# Side-chain swaps in a minibinder for a pyrophosphokinase

The target is 2-amino-4-hydroxy-6-hydroxymethyldihydropteridine pyrophosphokinase from Alphaproteobacteria, and the starting design lays two helices against it.

Starting binder, 63 residues: MTEQERKDRLRDELHLILLEGFENALAEARRNAKGEADYDRQRAQLGDQFIAAVIKLSAAVHQ

Target: MILIGLGSNLAVPGIGGPLAVCTAALAALERRGLRVVARSRWYETAPVPVSDQPWFVNAVAQVESPLGPDGILSVLHAVEAEFGRVRQVVNEARVLDLDLLDHDGQRRDDAPMLPHPRMHLRAFVLLPLAELAPGWVHPVSGRRVDELIADLPPGQDARSIPDARIVDGRIVDGRIADV

Predicted structure:
């Protein structure tokens, strides 16, 4: 199982806000050969650690690819560059974060480190992951995703964004004419 | 809710519906493709179409 974390808290001119950026990122992953097999719902998440940054949109996706960890990381970097490489300054801000979380349970102590070294501490990873893969077991600790969630550090706000059909009922028929 | 918050919510709802359409199109292409190369070609084309639609939607919602 190859698991990717997606996150954005900035708008991209011509694309839109964080949700639009993340949805476009899924399509960019597809174009570059990472078949998106499944994804979680989208989550609104407070910055961790607490800061003045805008809230994030996050999700976890499962992809299929013949690529190993280095190859996957190269694709993720290329997609991030599509959204963030028009800067002229030395310290570029990124509008899209793509993380390799897990690659078939592999353990790596060098970059990319696998599993992602901080995923077990993050509600914005574990909550969408538990939705997507409720039977997932951390490759190093042997702990289930539900056990990891129970042990999360306190003070993390992460809430699912309702599907369109959940927000106003009228979207059940596929219309957006009146909100 | 402020008028800006309402517009932002509407934009998100539209993007979610657009994404569902893209995902449905990918599923249909997967079912109907004549091999992996045919599917890969359709997937790339659908990806391009989706990104173009996201850009159009973002512009339209911003007036």
């Amino acid at each position: 199982m190859i698991l990717i974390g997606l996150g954005s808290n900035l708008a991209v001119p011509g694309i839109g806000g964080p949700l639009a950026v993340c949805t476009a990122a899924l399509a960019a992953l597809e174009r570059r050969g990472l078949r998106v097999v499944a994804r979680s719902r989208w989550y609104e998440t407070a910055p961790v650690p607490v800061s003045d940054q805008p809230w994030f949109v996050n999700a976890v996706a499962q992809v299929e690819s013949p690529l190993g960890p280095d190859g996957i990381l190269s694709v993720l970097h290329a997609v991030e560059a599509e959204f963030g490489r028009v800067r002229q300054v030395v310290n570029e801000a990124r509008v899209l974060d793509l993380d390799l979380l897990d690659h078939d349970g592999q353990r790596r102590d060098d970059a990319p480190m696998l599993p992602h070294p901080r995923m077990h501490l993050r509600a914005f990873v574990l909550l969408p992951l538990a939705e997507l893969a409720p039977g997932w077991v951390h490759p190093v600790s042997g702990r289930r995703v539900d056990e990891l969630i129970a042990d999360l550090p306190p003070g993390q706000d992460a809430r699912s964004i309702p599907d369109a059909r959940i927000v106003d009922g009228r979207i059940v028929d596929g219309r957006i004419a009146d909100v | 809710m402020t008028e800006q918050e309402r517009k932002d919510r509407l934009r998100d709802e539209l993007h979610l519906i657009l994404l569902e359409g893209f995902e449905n199109a990918l599923a249909e292409a997967r079912r109907n493709a004549k091999g992996e190369a045919d599917y890969d070609r359709q997937r790339a084309q659908l990806g391009d179409q989706f990104i173009a639609a996201v850009i159009k939607l973002s512009a339209a919602v911003h007036q």

Binder Leu16, Leu19, Phe22 and Phe50 cover a largely nonpolar patch that includes target Thr23, Ala27 and Trp42. Acidic binder residues pair with target Arg31, Arg35 and Arg39.

All structures and binding effects here are computed, and only experiments could confirm them. Each step makes one swap in the template, the best design so far.

## Step 1: Leu26→Ala

Binder Leu26 rests against target Glu30. What does shortening it to alanine do?

Prediction: The variant is expected to bind worse, and the template stays. No reliable pose emerges, but alanine probably leaves a gap beside Glu30.

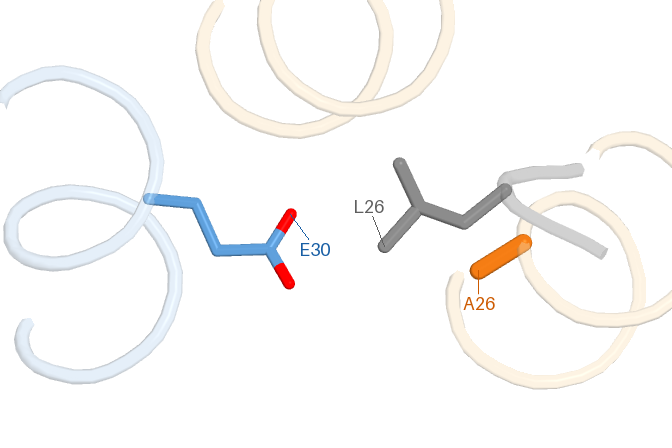
Leu26→Ala beside target Glu30, with the old side chain gray, the new one orange and target residues blue. The close-ups each come from a single predicted structure, whose polar contacts are dashed; the text counts only contacts that most of the models share.

## Step 2: Leu19→Trp

Binder Leu19 touches target Leu26, Arg39 and Trp42. How does tryptophan fare here?

Prediction: Computed affinity decreases, so leucine remains. The variant cannot be placed with confidence; the double ring may be too bulky.

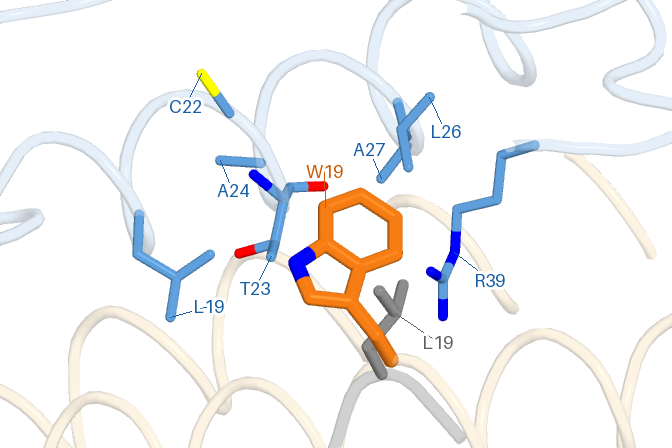
Leu19→Trp overlaid on the template's pose, near target Thr23, Leu26 and Arg39.

## Step 3: Ser58→His

Binder Ser58 touches target Ile15 and hydrogen-bonds to its backbone. What happens with histidine?

Prediction: The swap is expected to stabilize the complex and joins the template. His58 lacks that hydrogen bond but lies against target Gly14 and Ile15, while binder Ile55 also reaches Ile15. Broader coverage of this loop may explain the gain.

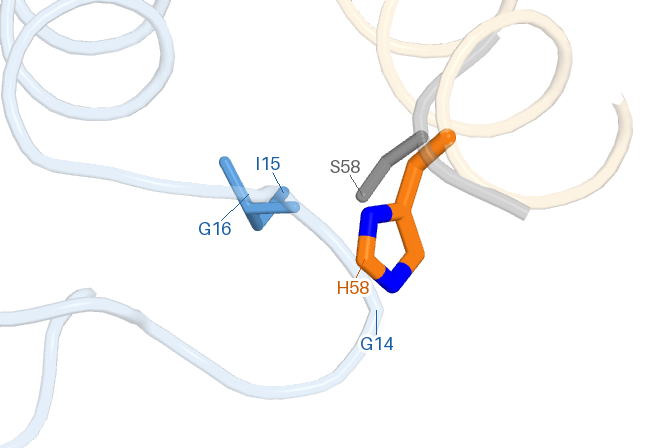
Ser58→His with target Gly14, Ile15 and Gly16.

## Step 4: His58→Leu

Binder His58 lies along target Gly14 and Ile15. How does leucine compare?

Prediction: Modelled affinity decreases sharply, and histidine stays. No dependable pose is found. The glycine-rich loop may suit a flat, polar ring better than a branched hydrocarbon.

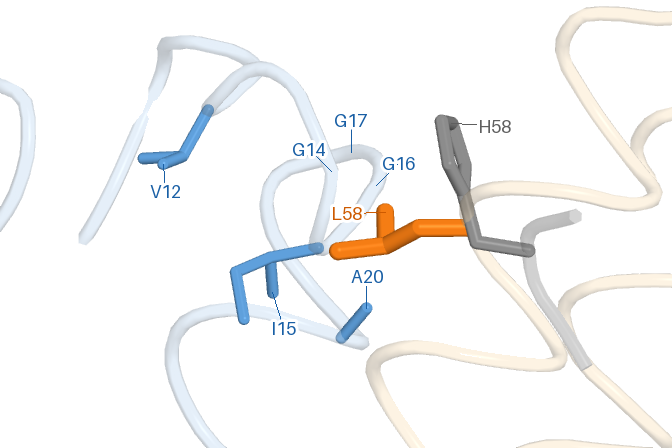
His58→Leu superimposed on the template's pose, near target Gly14, Ile15 and Gly16.

## Step 5: His15→Val

Binder His15 contacts target Ala20. What follows from putting valine there?

Prediction: This variant is expected to bind far better and becomes the template. Val15 touches target Ala20 and Thr23; binder Ile51 gains target Ala24, while binder Ile55 leaves target Ile15. A compact, nonpolar side chain probably seats more snugly against this helix's small residues.

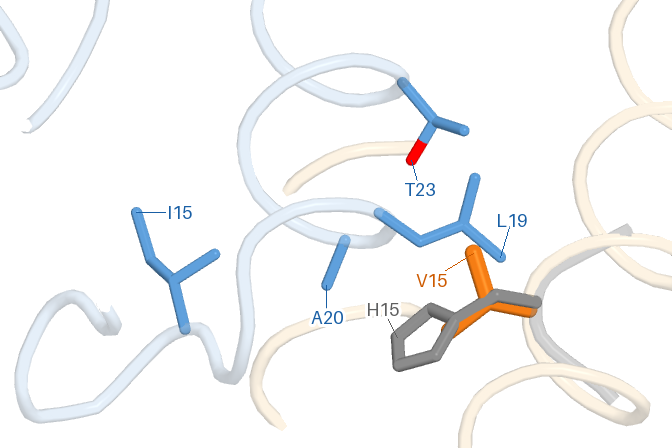
His15→Val with target Ile15, Leu19, Ala20 and Thr23.

## Step 6: Leu10→Val

In the current template, binder Leu10 only grazes target Ile171. Does valine make a difference?

Prediction: The swap is modelled as neutral and is not kept. Val10 has no lasting target contact, suggesting that leucine contributes little here.

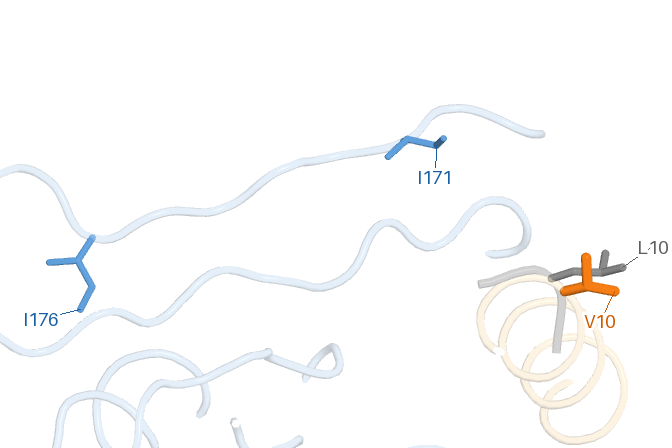
Leu10→Val with target Ile171 and Ile176.

## Step 7: Tyr39→Glu

Binder Tyr39 leans on target Arg35. What comes of trading the ring for an acid?

Prediction: Computed affinity increases, and Glu39 is carried forward. It only brushes Arg35, but binder Arg43 gains packing against target Glu30 and loses its close like-charge approach to Arg35. Better local charge balance is a plausible cause.

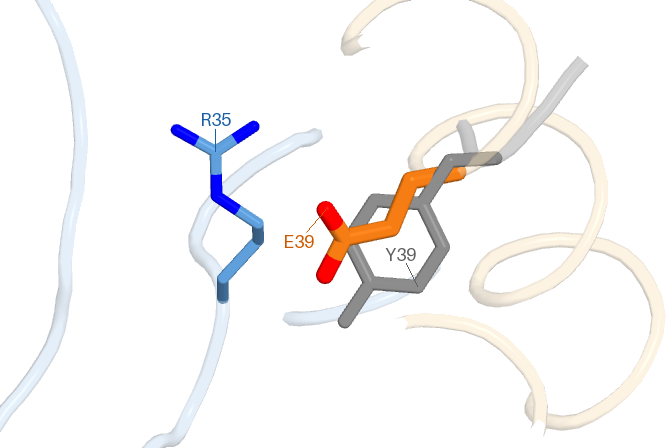
Tyr39→Glu beside target Arg35.

## Step 8: His58→Met

Binder His58 now spans target Gly14, Ile15 and Gly16. What does flexible methionine do there?

Prediction: The swap is expected to be strongly deleterious, so the template stands. As with leucine, no trustworthy pose results, which suggests that nonpolar bulk cannot replace histidine's shape or polarity.

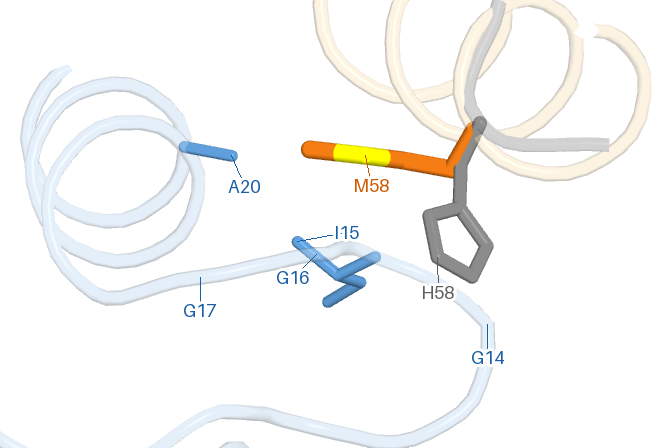
His58→Met overlaid on the template's pose, near target Gly14, Ile15 and Gly16.

## Step 9: Leu19→Phe

Binder Leu19 now contacts target Thr23 and Trp42. How does phenylalanine compare?

Prediction: Modelled affinity is about unchanged, and leucine stays. Phe19 adds target Leu26 and Arg39. Binder Phe50 and Ile55 gain target Ala24 and Ile15 respectively, while binder His58 loses target Gly16. The site apparently accepts a single ring, without net benefit.

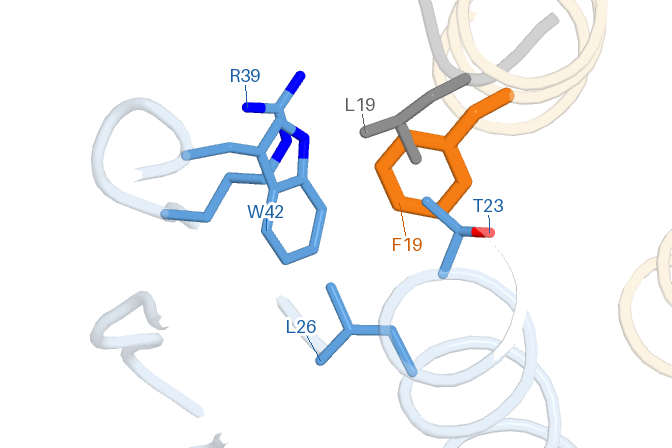
Leu19→Phe among target Thr23, Leu26, Arg39 and Trp42.

## Step 10: Glu23→Trp

Binder Glu23 forms a salt bridge with target Arg39. What is the effect of tryptophan?

Prediction: It is expected to destabilize the complex greatly and is dropped. The binder's placement becomes uncertain. Losing the charge pair, adding bulk, or both could be responsible.

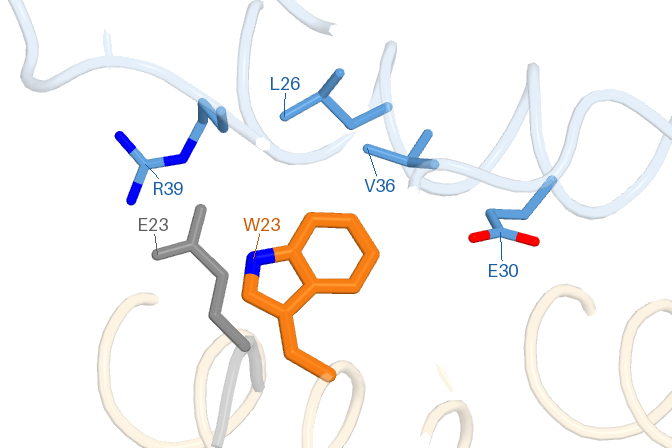
Glu23→Trp with target Leu26, Glu30, Val36 and Arg39.

## Step 11: Arg30→Lys

Binder Arg30 pairs with target Glu64 but sits near positively charged target Arg35. What changes with lysine?

Prediction: The swap is computed to be harmless but is not adopted. Lys30 holds no steady target contact. Binder Leu16 gains target Asp163, and target Arg35 gains a backbone hydrogen bond with binder Glu36 and packing with binder Glu39. Lost attraction and relieved repulsion may cancel.

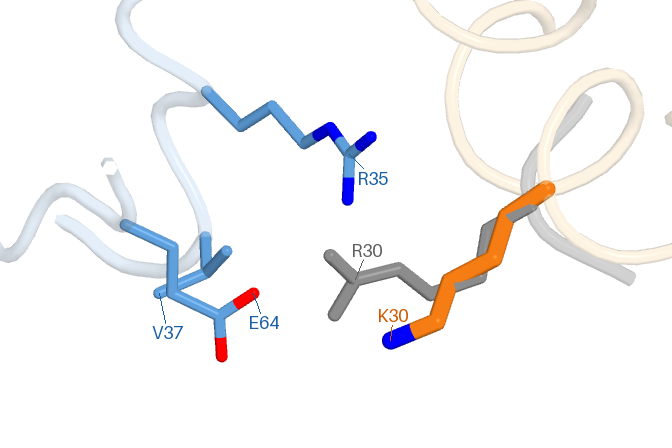
Arg30→Lys with target Arg35, Val37 and Glu64.

## Step 12: Arg11→Asn

Binder Arg11 skims target Gly16 and Gly17. How does the shorter, uncharged asparagine fare?

Prediction: The swap is modelled as beneficial and enters the template. Asn11 only brushes target Ile15, Gly16 and Ala20, and binder His58 loses target Gly16. These contacts do not explain the gain.

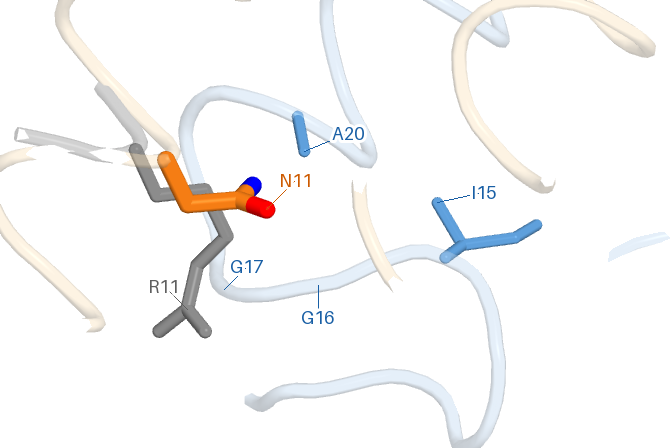
Arg11→Asn near target Ile15, Gly16, Gly17 and Ala20.

## Step 13: Glu36→Tyr

Binder Glu36 lies against target Arg35 and forms a salt bridge with it. What does tyrosine do?

Prediction: Computed affinity holds roughly level, so glutamate remains. Tyr36 keeps the packing and makes a backbone hydrogen bond to Arg35. Binder Glu39 now bridges to that arginine, perhaps compensating, although binder Arg43 also brings its positive charge close.

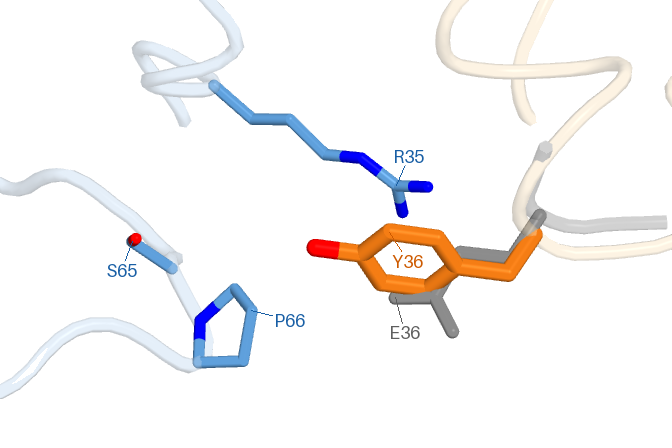
Glu36→Tyr with target Arg35, Ser65 and Pro66.

## Step 14: Val54→Ser

Binder Val54 sits against target Ile15. What happens with a small polar residue?

Prediction: The variant is expected to bind about as well, and valine stays. Ser54 scarcely reaches Ile15, and binder Val15 loses its packing with target Ala20 and Thr23. Why these losses cost so little is unclear.

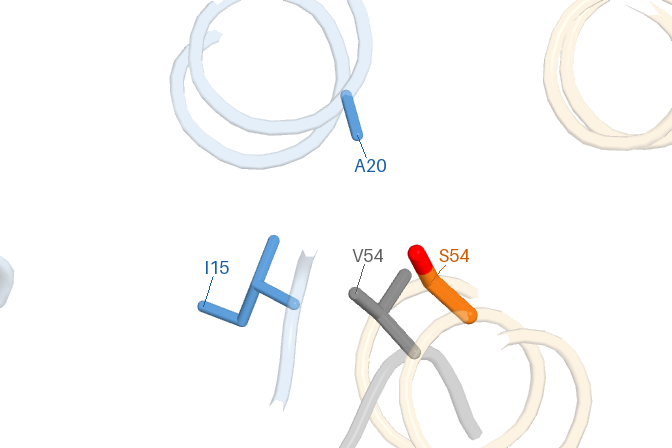
Val54→Ser near target Ile15 and Ala20.

## Step 15: Asp40→Leu

Binder Asp40 makes a salt bridge with target Arg35. How does nonpolar leucine compare?

Prediction: The modelled effect is neutral, leaving the template unchanged. Leu40 rests on target Gly33 and Arg35, while binder Glu39 picks up a salt bridge to Arg35. Neighbouring acids seem able to cover for one another.

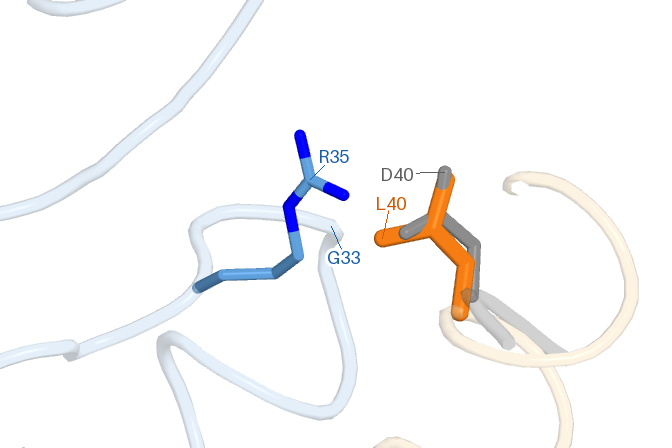
Asp40→Leu beside target Gly33 and Arg35.

## Step 16: Arg30→Val

Binder Arg30 still pairs with target Glu64, close to target Arg35. What follows when valine removes its charge?

Prediction: Expected affinity hardly moves, and arginine is retained. Val30 makes no persistent target contact. Binder Glu39 bridges to target Arg35, while binder Arg43 nears that arginine's charge and loses its hydrogen bond to target Val36's backbone. As with lysine, gains and losses probably balance.

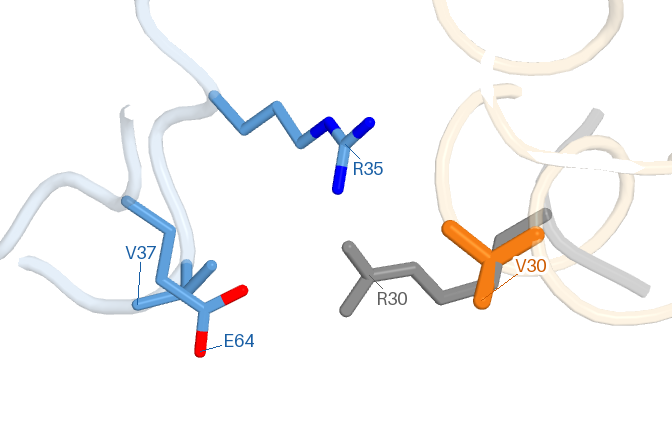
Arg30→Val with target Arg35, Val37 and Glu64.

## What this target wants from a binder

The best design carries Arg11→Asn, His15→Val, Tyr39→Glu and Ser58→His, and is predicted to bind far better than the start, with a confidently modelled interface.

Final binder: MTEQERKDRLNDELVLILLEGFENALAEARRNAKGEADEDRQRAQLGDQFIAAVIKLHAAVHQ

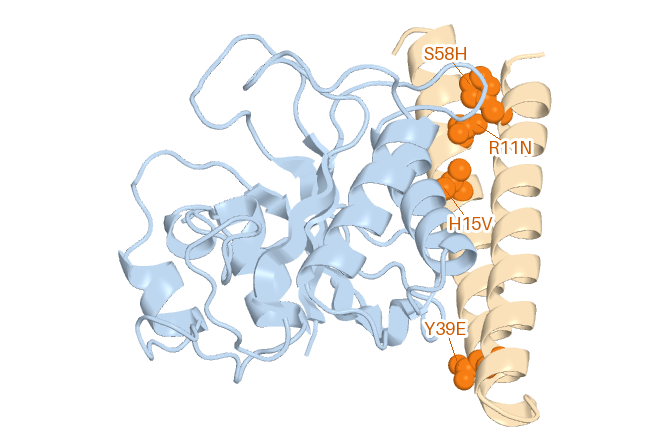
The whole final complex, with the target pale blue, the binder pale orange and side chains that differ from the start as orange spheres.

The predictions favor a nonpolar face along the target helix from Leu19 to Arg31. Compact valine suits binder position 15, leucine or phenylalanine suits 19, and leucine is preferred to alanine at 26. Binder Phe22, Phe50 and Ile51 extend this face, though no swap tests them.

Around that core, the predictions favor binder His58 against target Gly14 and Ile15, binder Glu23 opposite target Arg39, and asparagine over arginine at binder position 11. Near target Arg35 they favor binder Glu39; with it present, the acid at either binder position 36 or 40 can be replaced. Binder positions 10, 30 and 54 tolerate the swaps tried.

The binder swaps predicted to be most harmful, and so the first to avoid, are leucine or methionine at 58 and tryptophan at 23, followed by tryptophan at 19 and alanine at 26.